# Reading a nanobody interface with a DUF3892 protein

The target is a DUF3892 domain-containing protein from Alkalibacterium, and the sequence used here may be a single domain of it.

Target sequence: MLLYATKIKMYPGCTDSLRCQDIESICLEGSNNKTYHLRETVHALLKYNPKTVAVKNEEKFFLEAATSPTGNPYVRTENHSKKSDPLLSLPRL

Starting nanobody (VHH) sequence: QVQLVESGGGLVQPGGSLRLSCAASGFNFEENDMNWVRQPPGKGLEWVSAILPILGSSYYADSVEGRFTIIRDNDKKMVYLQMTSLKTEDTAVYYCARVRGPDDSGSSVSYGPEGQGTQVTVSS

Folding the sequences together gives this model.
Amino acid sequence: MLLYATKIKMYPGCTDSLRCQDIESICLEGSNNKTYHLRETVHALLKYNPKTVAVKNEEKFFLEAATSPTGNPYVRTENHSKKSDPLLSLPRL
Amino acid sequence: QVQLVESGGGLVQPGGSLRLSCAASGFNFEENDMNWVRQPPGKGLEWVSAILPILGSSYYADSVEGRFTIIRDNDKKMVYLQMTSLKTEDTAVYYCARVRGPDDSGSSVSYGPEGQGTQVTVSS
């Protein structure tokens, strides 16, 4: 089953952030449902179920579980580059 | 009116077990992730576990995996946290929580405890 990330919410004080580490929660859409999830939940989902969540703008980018240098779980696209991550281009809540 | 009512906390020795309960009402329980989060003394909220409506999948923070089990009962609108092999580091107020979408929170997504929580103290 493939889910699409369609919106992100940043932590308070980080609404303009360009870091995936500052994402608090993510809206996932599959079969006609919108569901909202904490970053930790999506991180754990991806850790055990790779390639199950994607962002689709002009291209499809799969999300991956990642860990910050201080050990905090977060999510980013698999093709995260030195340019901005497509996940960060989603509408912000 | 949304309510989340946590119970089942207490004082327990290291290595002990507890089962926390969360009674939910006033929202579409079956379509929401249900989460346990905790607040250790003097610290912020820490995510512990989630159970998703899709496939009934359960996920855990690394620090509790293998020791805690989250359980969902959609008929009773209950979520539980079965805790075993408790450590002093597990001392915290435990809350059940959901991520509130725009329909539930007005104009924006919000997240956080909605109940009073239940105190778990692990001490010899």

The site on the target combines a strand surface, including K9 and T35 to L38, with a helical face running from E40 to Y48. Numbering is sequential along each chain, with no antibody scheme, and residues belong to the nanobody unless marked as the target's.

All structures and outcomes here are computational predictions, untested by experiment. Each trial is compared with the template, meaning the best design so far, and only an improvement is carried forward.

## Trial 1: E31N

E31 only grazes target T35. Predicted affinity is about the same after the replacement. N31 keeps that marginal contact, which suggests that the negative charge contributes little here.

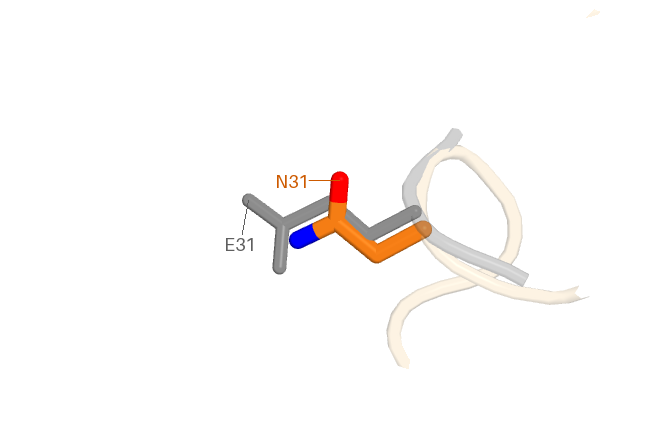
E31N, with the old side chain gray and the new one orange; target residues, blue in close-ups, are too distant to be drawn here. Only one of the repeated predictions is pictured each time, with dashes for its possible hydrogen bonds; the text counts only contacts that most of the models share.

## Trial 2: V99Y

V99, in the CDR3 loop, rests against target Y36, H37 and L38. The calculation disfavors tyrosine. The variant has no reliable modelled arrangement, but a large, rigid ring may fit poorly so close to the strand.

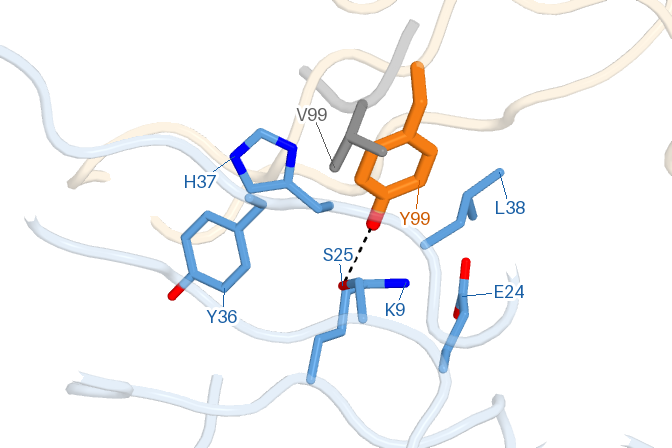
V99Y among target K9, E24, S25, Y36, H37 and L38.

## Trial 3: P102G+Y111F

Also in CDR3, P102 lies against target Y36, and Y111 against target L38. The pair leaves predicted affinity essentially unchanged. G102 just brushes target Y36, while F111 still meets target L38. Neither the proline ring nor the tyrosine hydroxyl appears essential.

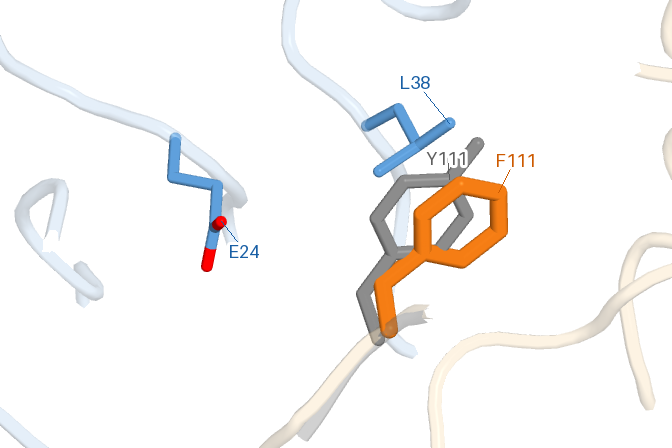
Y111F beside target E24 and L38.

## Trial 4: L52H+Y111L

L52 contacts T41 on the target helix, and Y111 contacts target L38. Predicted affinity is lower. The new contacts are uncertain, and either the more polar histidine or the reshaped side chain at 111 could be responsible.

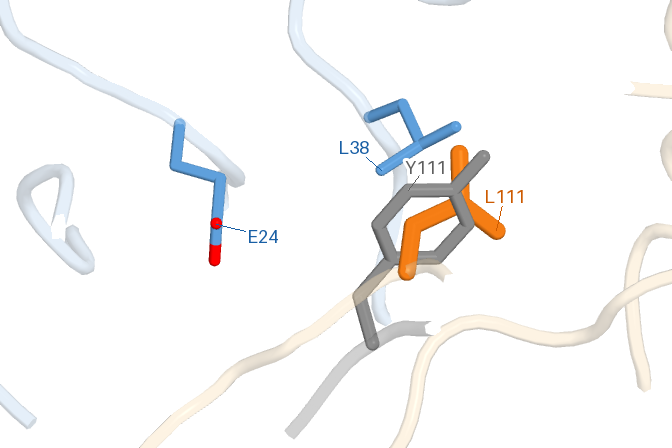
Y111L near target E24 and L38, with the variant laid onto the template's pose.

## Trial 5: D33H+G101M

D33 sits against target H37 and hydrogen-bonds to it, while G101 scarcely reaches target Y36. This variant is strongly disfavored by the calculation and cannot be placed with confidence. A carboxylate is a good partner for histidine, so its loss is a plausible cause, although the methionine is not tested separately.

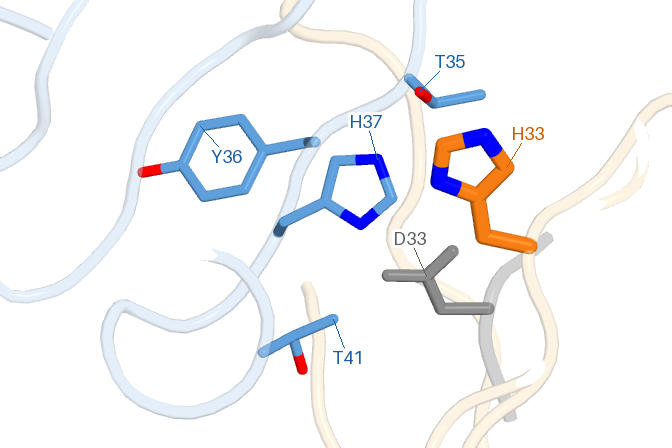
D33H with target T35, Y36, H37 and T41.

## Trial 6: N35F+Y111I

N35 hydrogen-bonds to target T41, and Y111 leans on target L38. Together the replacements give lower predicted affinity, with no dependable pose. Phenylalanine needs more room than asparagine and cannot make its side-chain hydrogen bond, but isoleucine may share the blame.

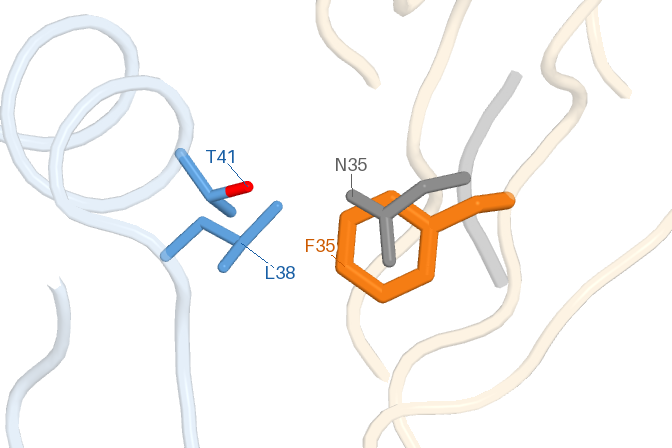
N35F next to target L38 and T41.

## Trial 7: P102V

The P102 ring lies against target Y36. The calculation has no real preference between proline and valine. V102 makes the same contact, probably because either small nonpolar side chain can sit against the aromatic ring.

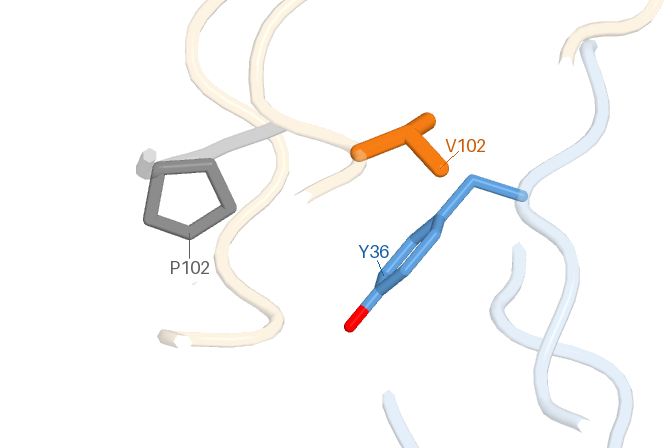
P102V at target Y36, with the template laid onto the new pose.

## Trial 8: V99G+G101V

V99 covers target Y36, H37 and L38, whereas G101 only skims target Y36. Predicted affinity comes out lower, and the pose is too uncertain to read. Removing the side chain at 99 may leave a gap that valine at 101 cannot compensate for.

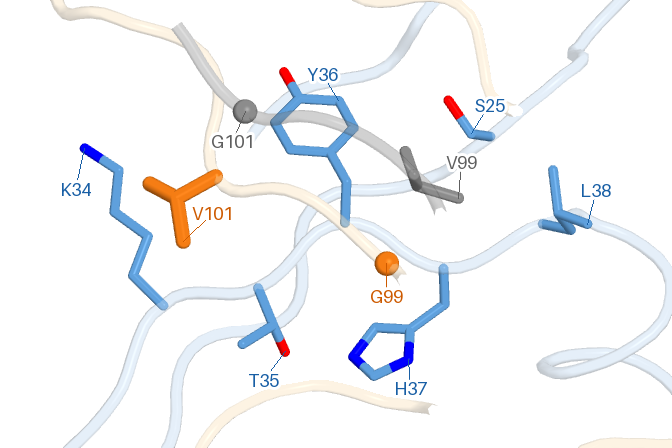
V99G+G101V along target S25 and K34 to L38.

## Trial 9: L52F+Y59V

L52 touches target T41. Y59 spreads over target A44, L45 and Y48 and hydrogen-bonds to target N49. Predicted affinity holds roughly level.

F52 now reaches target H37, T41 and L45, while V59 retains only target A44. Elsewhere, V99 loses target H37 and V109 loses target L93. The broader packing at 52 may offset these losses.

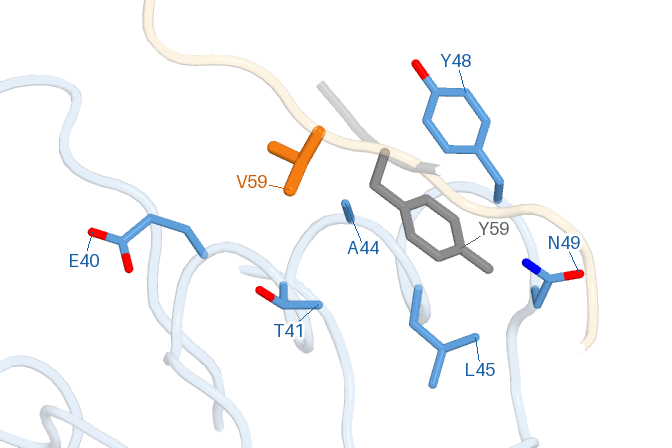
Y59V facing target E40, T41, A44, L45, Y48 and N49.

## Trial 10: D33L+L52I

D33 supplies a hydrogen bond to target H37, and L52 meets target T41. The calculation disfavors the pair and yields no trustworthy contacts. Leucine resembles aspartate in size but cannot make that bond. This again suggests a role for D33, though isoleucine's different branching could also matter.

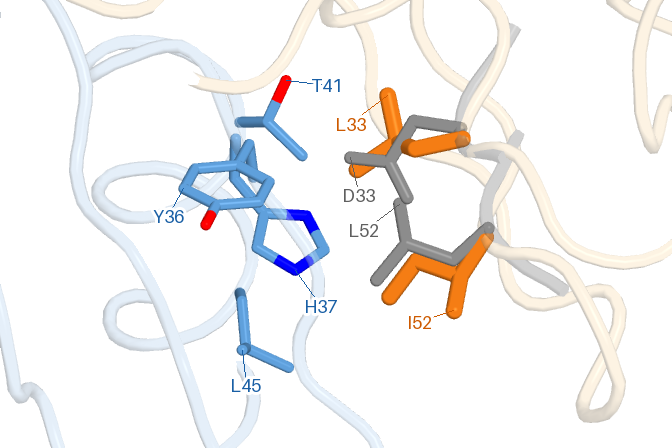
D33L+L52I near target Y36, H37, T41 and L45, with the variant laid onto the template's pose.

## Trial 11: Y59N+P102L

Y59 lies along the target helix and bonds to target N49, while P102 contacts target Y36. The result is lower predicted affinity and an unresolved pose. Since position 102 tolerates glycine and valine, the likelier cause is a small polar residue at 59 covering the helix poorly.

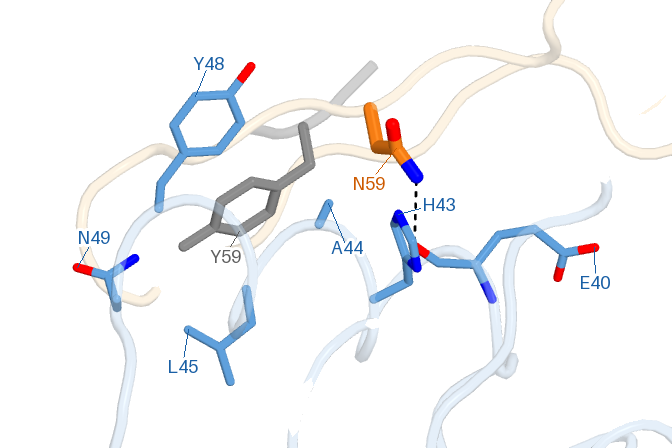
Y59N opposite target E40, H43, A44, L45, Y48 and N49.

## Trial 12: V99L+G101V

V99 contacts target Y36, H37 and L38, and G101 is at the fringe of target Y36. Predicted affinity hardly moves.

L99 keeps those contacts and adds target S25, and V101 settles against target Y36, but V109 loses its packing with target K9. Trial 8 also contains G101V, so its poorer outcome points to glycine at 99.

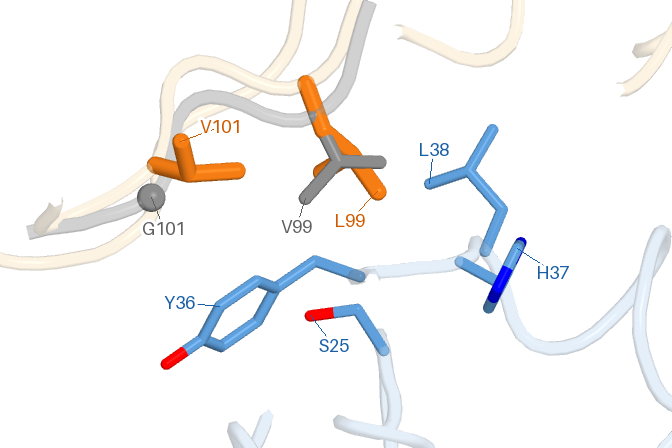
V99L+G101V with target S25, Y36, H37 and L38.

## Trial 13: G101Q

G101 has no side chain and makes only glancing contact with target Y36. With glutamine, predicted affinity is higher, and this variant becomes the template.

Q101 lies against target T35 and Y36 and hydrogen-bonds to the backbone of the latter. Glutamine probably suits the strand because it combines the length for packing with an amide that can pair with exposed backbone groups.

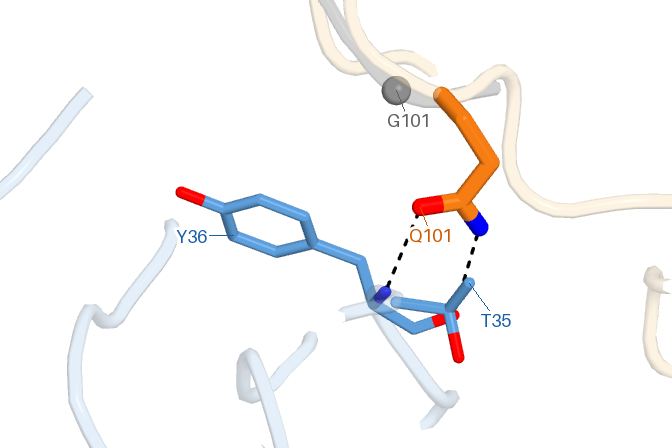
G101Q beside target T35 and Y36.

## Trial 14: I54D

I54, in CDR2, lightly brushes target N33. Aspartate is favored by the calculation and joins G101Q in the template.

D54 has no persistent target partner, so contacts do not explain the gain. A charged residue may simply suit an exposed position better than a hydrophobic one.

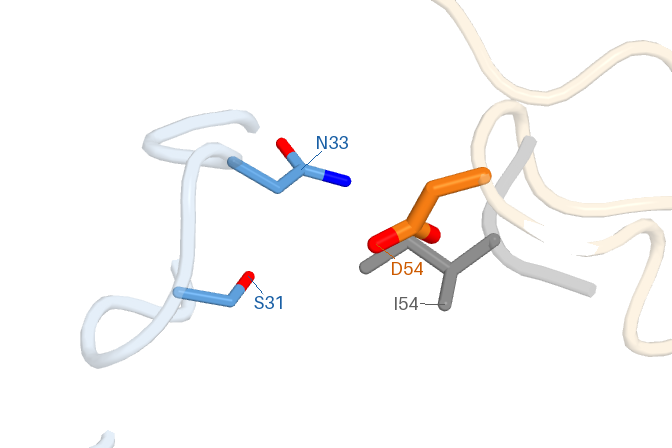
I54D near target S31 and N33.

## Trial 15: N35F

In the current template, N35 makes only faint contact with target L38 and T41. Predicted affinity is far lower with phenylalanine.

F35 packs against target L38, but A50 loses its contact with target T41. The ring may prop the nanobody away from the helix. With the replacement now isolated, it also looks like a contributor in trial 6.

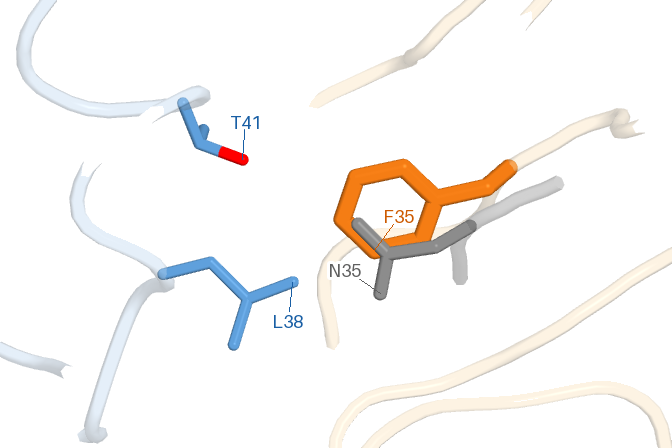
N35F with target L38 and T41.

## Trial 16: V99T+Y111G

V99 now contacts target Y36 and L38, and Y111 also rests on target L38. The calculation favors the pair, and both replacements enter the template.

T99 lies against target H37 and L38, while G111 hardly reaches target L38. W47 gains contact with target T41, and L52 with target H37. Threonine preserves valine's branched shape, and removing the ring at 111 may let the surfaces settle together, but neither replacement can be credited alone.

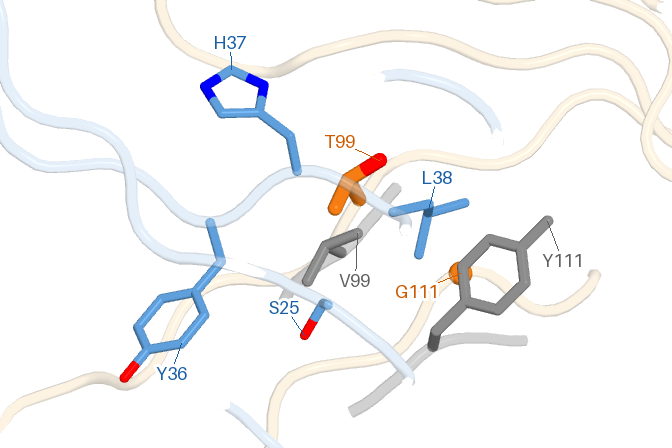
V99T+Y111G around target S25, Y36, H37 and L38.

## Trial 17: V109A

V109 makes a backbone hydrogen bond to target K9 and nestles against target K9, Y36 and L93. Predicted affinity is similar with alanine, so the template keeps valine.

A109 gives up those contacts and merely grazes target E24. The contacts do not explain why this costs so little.

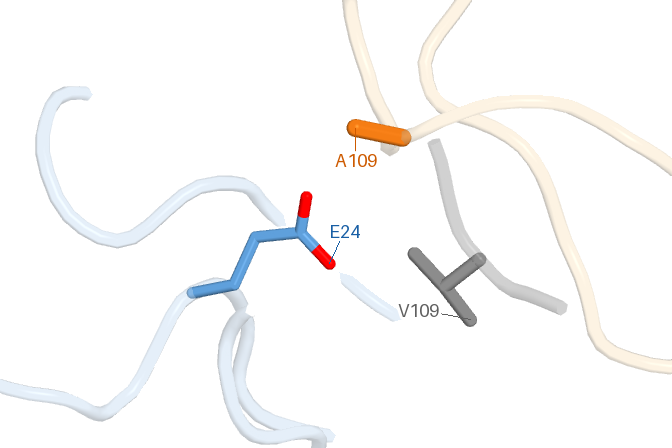
V109A near target E24, with the template laid onto the new pose.

## The resulting design

The best design is that of trial 16, carrying I54D+V99T+G101Q+Y111G. Its predicted affinity is far higher than that of the start, and its interface is modelled with moderate confidence.

Final sequence: QVQLVESGGGLVQPGGSLRLSCAASGFNFEENDMNWVRQPPGKGLEWVSAILPDLGSSYYADSVEGRFTIIRDNDKKMVYLQMTSLKTEDTAVYYCARTRQPDDSGSSVSGGPEGQGTQVTVSS

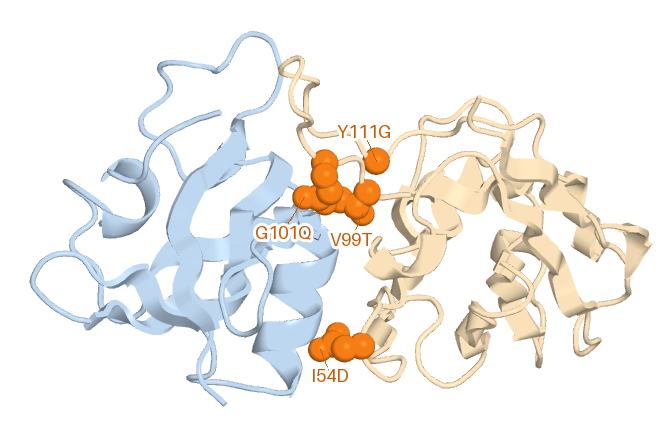
The whole final complex, with the target pale blue, the nanobody pale orange and the side chains that differ from the start as orange spheres.

## What this target wants from a binder

Along the target strand, the predictions favor well-placed polar groups with compact packing around them. Q101 bonds to the backbone of target Y36 and is supported by a single replacement. D33 bonds to target H37, although its importance is inferred only from paired replacements. Position 99, against target H37 and L38, suits a modest side chain such as threonine, valine or leucine.

On the helix, the favored design presents mainly nonpolar surface: W47 on target E40 and T41, A50 on target T41, and Y59 on target A44 and L45. D62 adds a salt bridge to target K47, and L52 meets target H37 nearby. The calculation also favors aspartate over isoleucine at 54, and glycine at 111 when paired with T99. Positions 31, 102 and 109 allow some variation.

The predictions argue against phenylalanine at 35 and against tyrosine or glycine at 99. More tentatively, they argue against giving up the carboxylate at 33 or putting a small polar residue at 59.